The target is a UrcA family protein from Alphaproteobacteria.

Target sequence: MSRLKLAGWLVLLPMAAAAQDTVPYGSRAGMQVSVVARSGIDTADAVVRVVHTRADARSYCVHYVLDPSDRCVEDTMADLAGQLRDRIDGNCETGVFTDLWGTRMQFLGRMAQPTELGADWDLRVIEDTDAGPLDGSMASGYGVALDQFRALCPARLN

Starting minibinder sequence: MNKEEFEKIKKILEEKREEAVKEKSVKKIQKYDQIYDFFAYLNNNKNPKKAKKIAKRNAKKFKHLIYEDVKKEIKEVAKEVKGEVLKEVIELFK

Predicted structure:
């Protein structure tokens, strides 16, 4: 045992606590929003409040568009203005949540068998009554939905 | 759609995307990436109706994208490749 273990642990803790500084709104590089507040994490009333910042728009422009200009940043912010909600929110007990686009989703736990594309978690779009679980592909938005759910209900993914 | 057809689609879309990047056209980059997502989903799931729903939902997320333009380009890529994917796309969007 010793003071060295405590010192090393303390250095790592702040970095781990800041790992969820952004939440994705899309599957491509830089498609992200910044977290500004959290409440009720892992409860029936979980909320993560977000803002699409200029820095987020620049990340998109640099990594996705390959155009670091201020014009790309301004166009990106204008394109998304009014399209994204200012939060994700959900009930970690039921697994029902609303994503950044306003789509109602449901997390139903670990699947008995992963999908062919490696999705381990049963995530569904409630409005798509016949669709079944997201298949794990980028096109389905599986990774984005999973990351948003993790931000609300991380204990459900342990 | 078969694997050879999907490989041809990937090459066509990669070339179009590279041109869009050189033009600095965010609109075209996003369009070709959404078209790629449509064909990738169709290839992975063999579910044309769901692939169409995904394409329609994704086009609505960005103000500058118009679903009818995405649909038109999906048809043009399928026509360039022909074969099974062309039949699937024609049936899906008739």
């Amino acid at each position: 045992m010793s003071r060295l273990k405590l010192a090393g642990w303390l250095v790592l803790l702040p970095m781990a606590a800041a790992a969820q500084d952004t939440v994705p709104y899309g599957s491509r590089a830089g498609m992200q929003v910044s977290v500004v507040a959290r409440s009720g994490i892992d409860t029936a009333d979980a909320v993560v409040r977000v803002v699409h910042t200029r820095a987020d728009a620049r990340s998109y422009c640099v990594h996705y568009v390959l155009d670091p200009s201020d014009r790309c940043v301004e166009d990106t912010m204008a394109d998304l203005a009014g399209q994204l909600r200012d939060r994700i929110d959900g009930n970690c007990e039921t697994g029902v949540f609303t994503d950044l686009w306003g789509t109602r989703m449901q997390f139903l736990g670990r699947m008995a068998q992963p999908t062919e594309l490696g999705a381990d978690w049963d995530l569904r779009v409630i409005e798509d009554t016949d669709a079944g679980p997201l298949d794990g592909s980028m096109a389905s938005g599986y990774g984005v939905a999973l990351d948003q759910f993790r931000a609300l209900c991380p204990a459900r993914l342990n | 759609m078969n694997k050879e057809e999907f490989e041809k689609i990937k090459k066509i879309l990669e070339e179009k995307r590279e041109e869009a990047v050189k033009e600095k056209s965010v609109k075209k980059i996003q369009k070709y990436d959404q078209i790629y997502d449509f064909f990738a989903y169709l290839n992975n799931n063999k579910n044309p109706k769901k692939a169409k729903k995904i394409a329609k939902r994704n086009a609505k997320k960005f103000k500058h994208l118009i679903y009818e333009d995405v649909k038109k380009e999906i048809k043009e890529v399928a026509k360039e490749v022909k074969g099974e994917v062309l039949k699937e796309v024609i049936e899906l969007f008739k």

All structures and binding effects described here are computed predictions, not laboratory measurements.

The first step changes binder aspartate 33 to threonine and arginine 57 to lysine. Asp33, in helix 2, forms a salt bridge with target Arg28 and a hydrogen bond with target Tyr64; Arg57, in helix 3, pairs with target Asp128. The double substitution is predicted to reduce affinity greatly, so the starting design remains the template, the best design so far. No reliable complex emerges. Threonine lacks the charge to pair with arginine, and lysine has less reach than arginine, so either change could be responsible.

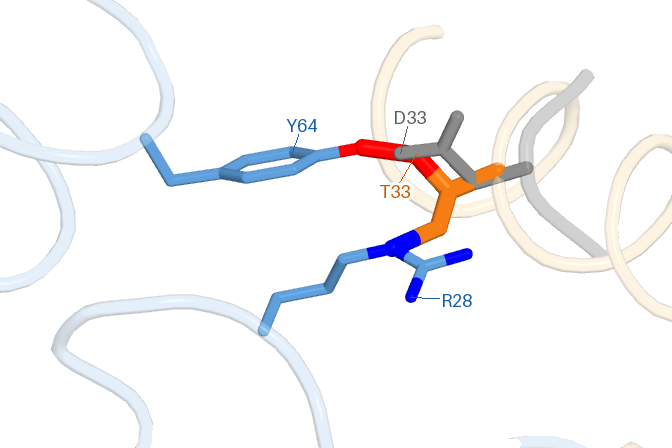
Binder aspartate 33 to threonine near target Arg28 and Tyr64, with the old side chain gray, the new one orange and target residues blue. Throughout, dashed lines are the polar contacts of just the one model drawn; only those that persist from model to model count as bonds in the text.

The next step changes glutamine 30 to phenylalanine and aspartate 37 to glutamate, both in helix 2. Gln30 hydrogen-bonds to target Tyr60 and rests on target Tyr64, while Asp37 pairs with target Arg28. The predicted binding verdict is strongly unfavorable, and the binder's placement becomes uncertain. Glutamate keeps the charge but may overshoot Arg28, and phenylalanine may crowd the tyrosines.

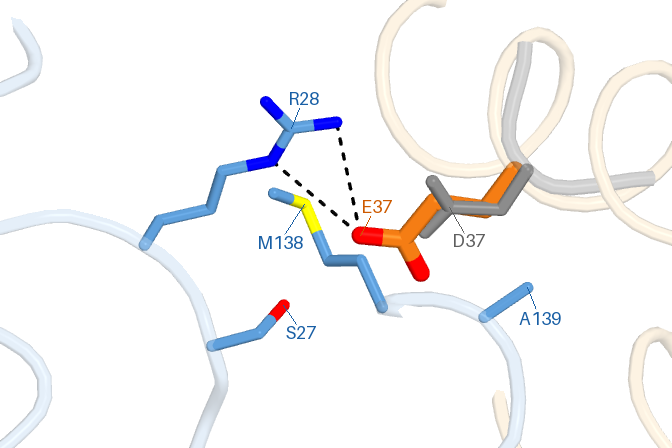
Aspartate 37 to glutamate, with target Ser27, Arg28, Met138 and Ala139.

Lysine 24 to threonine is then combined with lysine 61 to arginine. Lys24, in a loop, touches target Asp67; Lys61, in helix 3, lies against target Trp101 and hydrogen-bonds through its backbone to target Gln83. For this binder, the pair is expected to hinder binding severely. No convincing arrangement is found. Threonine removes a positive charge beside an aspartate, and arginine's broader tip may fit poorly against the tryptophan.

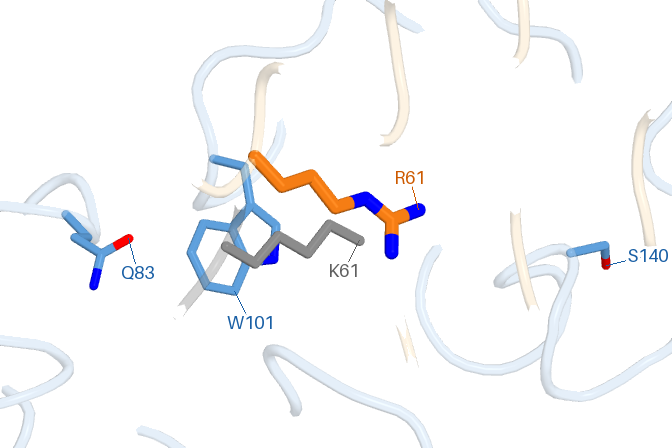
Lysine 61 to arginine, with target Gln83, Trp101 and Ser140.

Another step changes lysine 24 to methionine and aspartate 37 to proline, residues that meet target Asp67 and Arg28, respectively. These substitutions sharply reduce predicted affinity, leaving no dependable binding geometry. Both remove a charge complementary to the target, and proline probably also distorts helix 2.

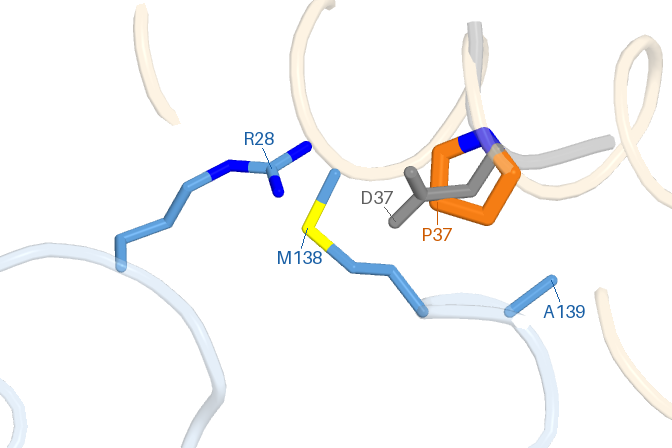
Aspartate 37 to proline, with target Arg28, Met138 and Ala139.

Next come lysine 61 to leucine and lysine 63 to leucine. Lys61 contacts target Trp101, and Lys63, in the following loop, hydrogen-bonds to the backbone of target Ala78 and Ala81. The computed verdict on binding is very unfavorable, with no well-defined complex. Leucine cannot donate side-chain hydrogen bonds, and its branched shape may be a poor substitute for a flexible lysine.

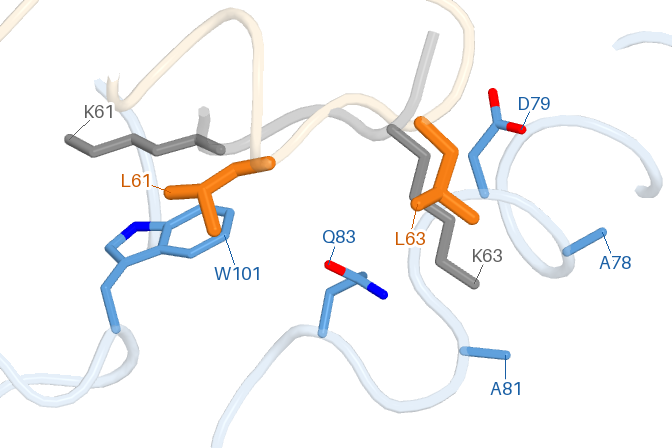
Lysines 61 and 63 to leucine, with target Ala78, Asp79, Ala81, Gln83 and Trp101.

The following step changes arginine 17 to glutamate and lysine 61 to tyrosine. Arg17, in helix 1, only grazes target Tyr64, while Lys61 rests on target Trp101. Together the changes greatly hinder modelled binding, and the binder finds no clear position. An aromatic ring may not fit beside Trp101, although the charge reversal at position 17 could matter as much.

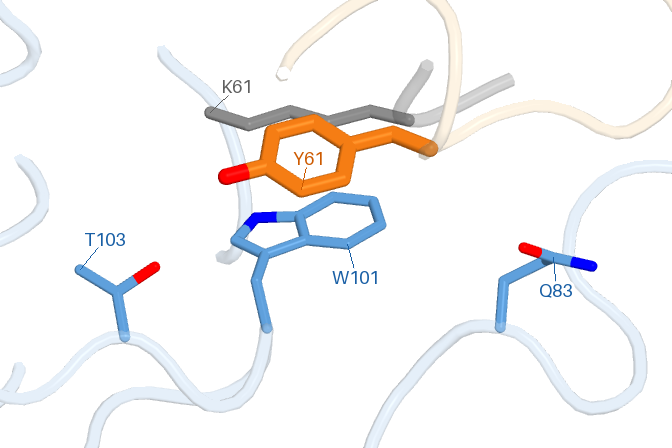
Lysine 61 to tyrosine, with target Gln83, Trp101 and Thr103.

Isoleucine 29 to leucine is tested with aspartate 33 to tyrosine. Ile29, in helix 2, sits against target Tyr64 and Val65, and Asp33 links target Arg28 and Tyr64. The substitutions are predicted to reduce affinity substantially. The complex is too uncertain for contacts to be read. Like threonine, tyrosine gives up the salt bridge, a likelier cause than the subtler change to leucine.

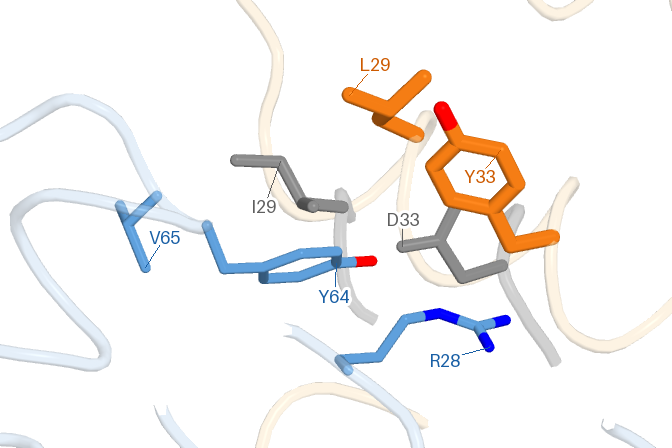
Isoleucine 29 to leucine and aspartate 33 to tyrosine, with target Arg28, Tyr64 and Val65.

A further step changes arginine 57 to tyrosine and lysine 61 to tryptophan, replacing the partners of target Asp128 and Trp101. The predicted verdict is again strongly unfavorable, without a credible bound structure. Helix 3 loses positive charge and gains bulk. Basic, aliphatic and aromatic replacements for Lys61 have all fared badly, suggesting a close fit, although each came with another change.

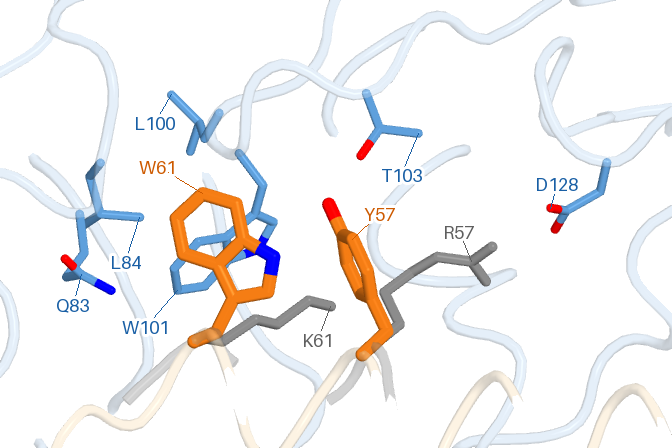
Arginine 57 to tyrosine and lysine 61 to tryptophan, overlaid on the template's pose, with target Gln83, Trp101, Thr103 and Asp128.

In the loop after helix 3, phenylalanine 62 to leucine accompanies lysine 63 to alanine. Phe62 nestles against target Tyr25, Asp79 and Leu80, and Lys63 bonds to the neighboring target backbone. This pair is expected to hinder binding. Leu62 makes no lasting contact, Ala63 merely brushes target Asp79, and binder Lys60 and His64 lose backbone hydrogen bonds. The smaller side chains apparently loosen the whole loop's grip.

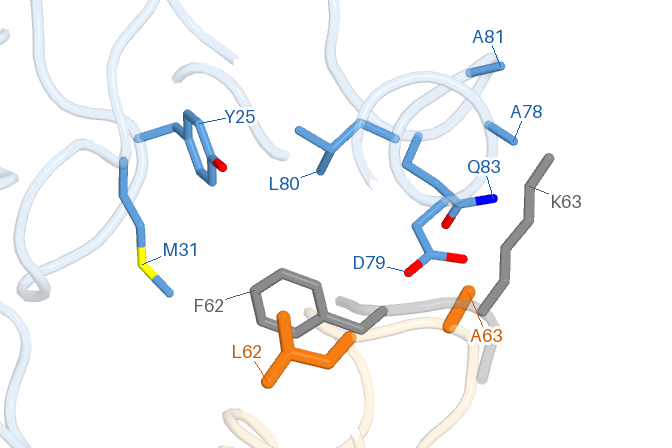
Phenylalanine 62 to leucine and lysine 63 to alanine, with target Tyr25, Ala78, Asp79, Leu80 and Gln83.

The next step changes glutamate 88 to lysine and isoleucine 90 to lysine in helix 5, where neither residue steadily touches the target. The substitutions enhance predicted affinity, and this variant becomes the template. The lysines also stay off the interface, but binder Asp33 gains a backbone hydrogen bond to target Arg28, and binder Ile54 meets target Ala139. Any effect is presumably indirect, perhaps through overall charge or helix packing.

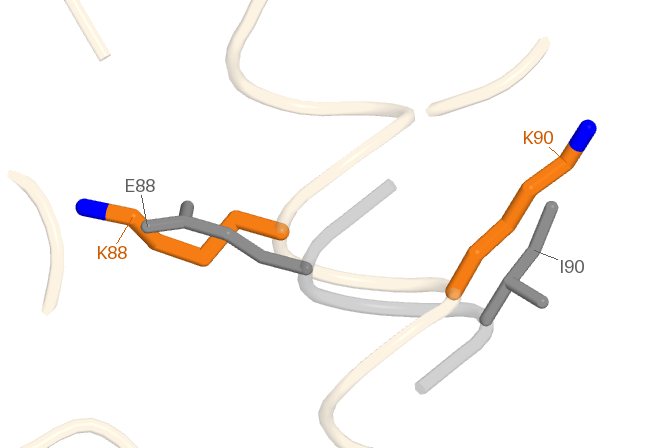
Glutamate 88 and isoleucine 90 to lysine, with no target residue near enough to be drawn.

Glutamine 30 to leucine is then paired with lysine 46 to glycine. Gln30 hydrogen-bonds to target Tyr60, while Lys46, in a loop, has no consistent target partner. The modelled binding verdict is strongly unfavorable. Leu30 trades the hydrogen bond for packing against target Tyr64, and Gly46 makes no steady contact. The lost bond could matter, or glycine may make the loop too flexible.

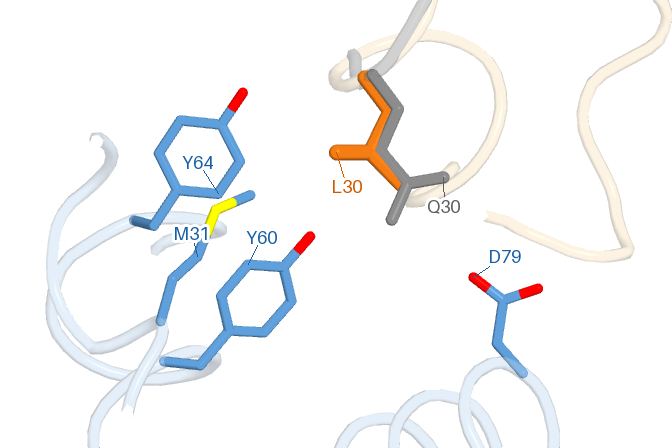
Glutamine 30 to leucine, with target Met31, Tyr60, Tyr64 and Asp79.

Another step changes lysine 46 to valine and lysine 53 to arginine. Lys46 lies off the interface, and Lys53, in helix 3, forms a salt bridge with target Asp130. The combination is predicted to hinder binding severely. Arg53 switches to target Asp128, and the contacts recently gained by binder Asp33 and Ile54 disappear. Arg53 may compete with binder Arg57, though Val46 could instead upset the loop without touching the target.

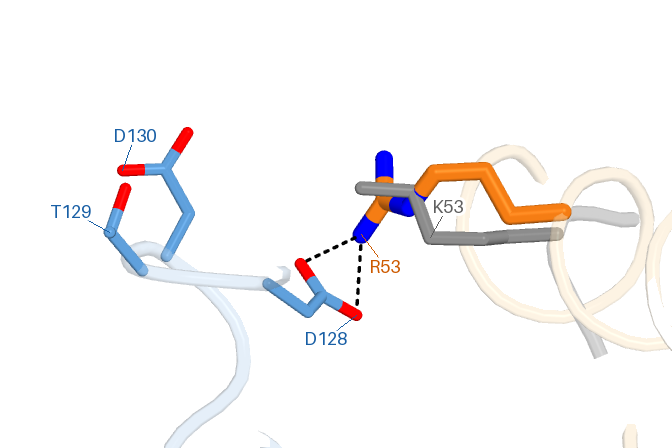
Lysine 53 to arginine, with target Asp128, Thr129 and Asp130.

Glutamine 30 to leucine returns alongside glutamine 34 to valine, also in helix 2. Gln30 bonds to target Tyr60, and Gln34 has no regular contact. These substitutions enhance computed affinity and are carried into the template. Leu30 now lies against target Asp79, while Val34 stays off the interface. Binder Val26 shifts from target Tyr60 and Val65 to Asp75, and binder Tyr41 reaches target Ser140, suggesting that helix 2 settles differently. The Tyr60 hydrogen bond thus seems dispensable, which casts suspicion on Gly46 in the earlier pairing. Neither change can be credited alone.

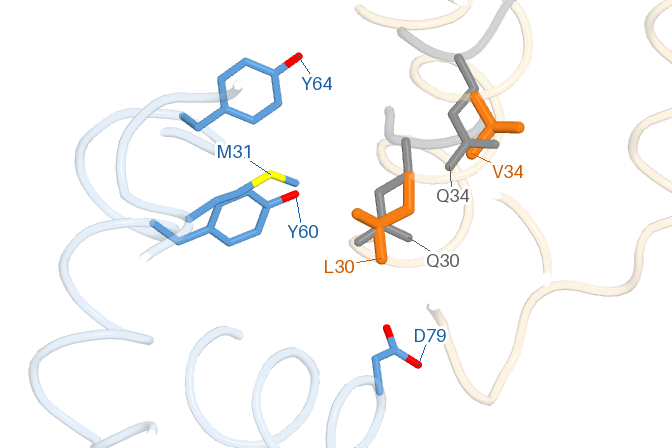
Glutamine 30 to leucine and glutamine 34 to valine, with target Met31, Tyr60, Tyr64 and Asp79.

Glutamate 14 to alanine is next combined with histidine 64 to lysine. Glu14, in helix 1, has no steady contact; loop residue His64 touches target Ala78 and hydrogen-bonds to target Asp79. The predicted verdict is roughly neutral, and the template stands. Ala14 remains off the interface, while Lys64 holds Asp79 through packing and a backbone hydrogen bond, which may explain the tolerance.

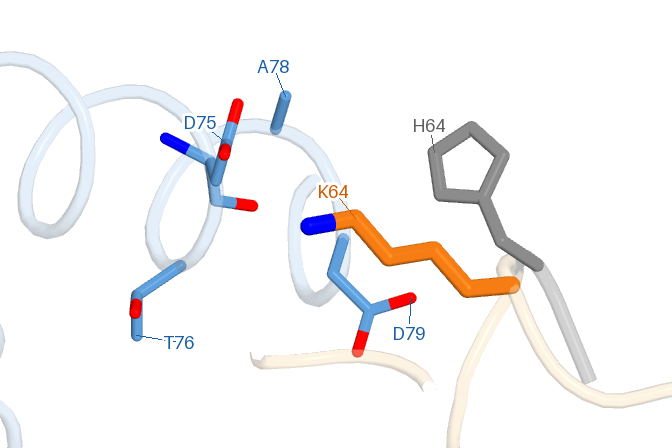
Histidine 64 to lysine, with target Asp75, Thr76, Ala78 and Asp79.

The following step changes arginine 57 to lysine and lysine 60 to glutamate in helix 3. Arg57 pairs with target Asp128, and the backbone of Lys60 bonds to target Gln83. The pair is expected to hinder binding greatly. Glu60 keeps the backbone bond, but Lys57 loses the salt bridge and only skims target Thr103 and Val125. Positive charge alone therefore seems insufficient at position 57, although the charge reversal at 60 may contribute.

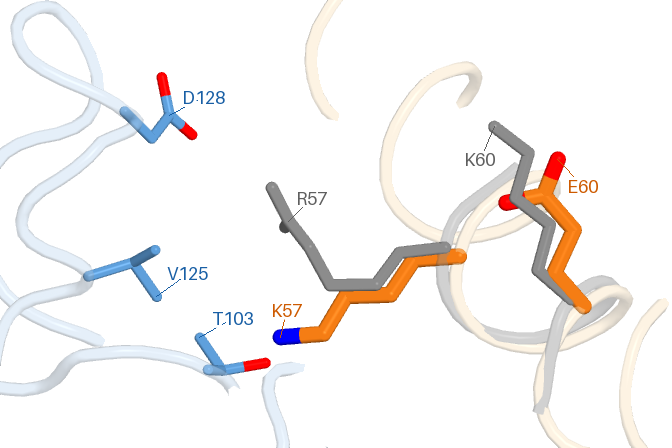
Arginine 57 to lysine and lysine 60 to glutamate, with target Thr103, Val125 and Asp128.

Histidine 64 to lysine is also tested with tyrosine 67 to tryptophan. His64 contacts target Ala78 and Asp79, while Tyr67, in helix 4, has no stable target partner. The substitutions are about neutral for predicted affinity and are not kept. Lys64 again holds Asp79, Trp67 makes no steady contact, and binder Val26 returns to target Tyr60 and Val65. The contacts gained and lost appear to balance.

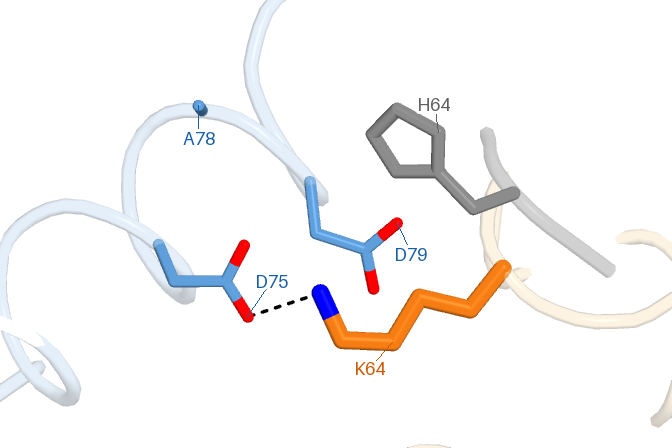
Histidine 64 to lysine, with target Asp75, Ala78 and Asp79.

The best design overall carries glutamine 30 to leucine, glutamine 34 to valine, glutamate 88 to lysine and isoleucine 90 to lysine. Its interface is modelled with confidence, and its predicted binding is far better than that of the starting design.

Final sequence: MNKEEFEKIKKILEEKREEAVKEKSVKKILKYDVIYDFFAYLNNNKNPKKAKKIAKRNAKKFKHLIYEDVKKEIKEVAKEVKGEVLKKVKELFK

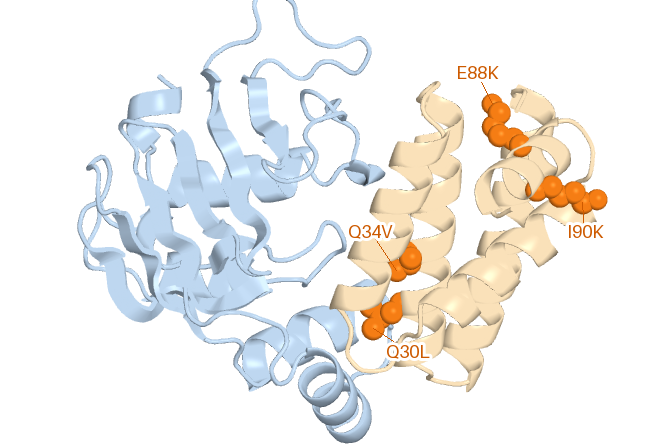
The final complex, with the target pale blue, the binder pale orange and side chains that differ from the start as orange spheres.

Because every step pairs its changes, the preferences of single positions are inferred. On helix 2, the predictions favor short acidic side chains, Asp33 and Asp37, around target Arg28. Nearby, binder Ile29 covers target Tyr64 and Val65, binder Arg17 hydrogen-bonds to that tyrosine, and binder Lys24 meets target Asp67. Position 30 accepts leucine when paired with Val34.

On helix 3, the predictions favor Lys53 for target Asp130, Arg57 for target Asp128 and Lys61 against target Trp101. The following loop does best with aromatic Phe62 on target Leu80 and long, basic Lys63 beside target Asp79 and Gln83, while position 64 takes histidine or lysine.

The changes to avoid are removing charge from these sites, adding bulk at 33, 57 or 61, placing proline in helix 2 and shrinking the loop side chains. Even swaps that preserve charge appear risky. Positions off the interface also deserve attention: the predictions favor keeping Lys46 and introducing lysines together at 88 and 90.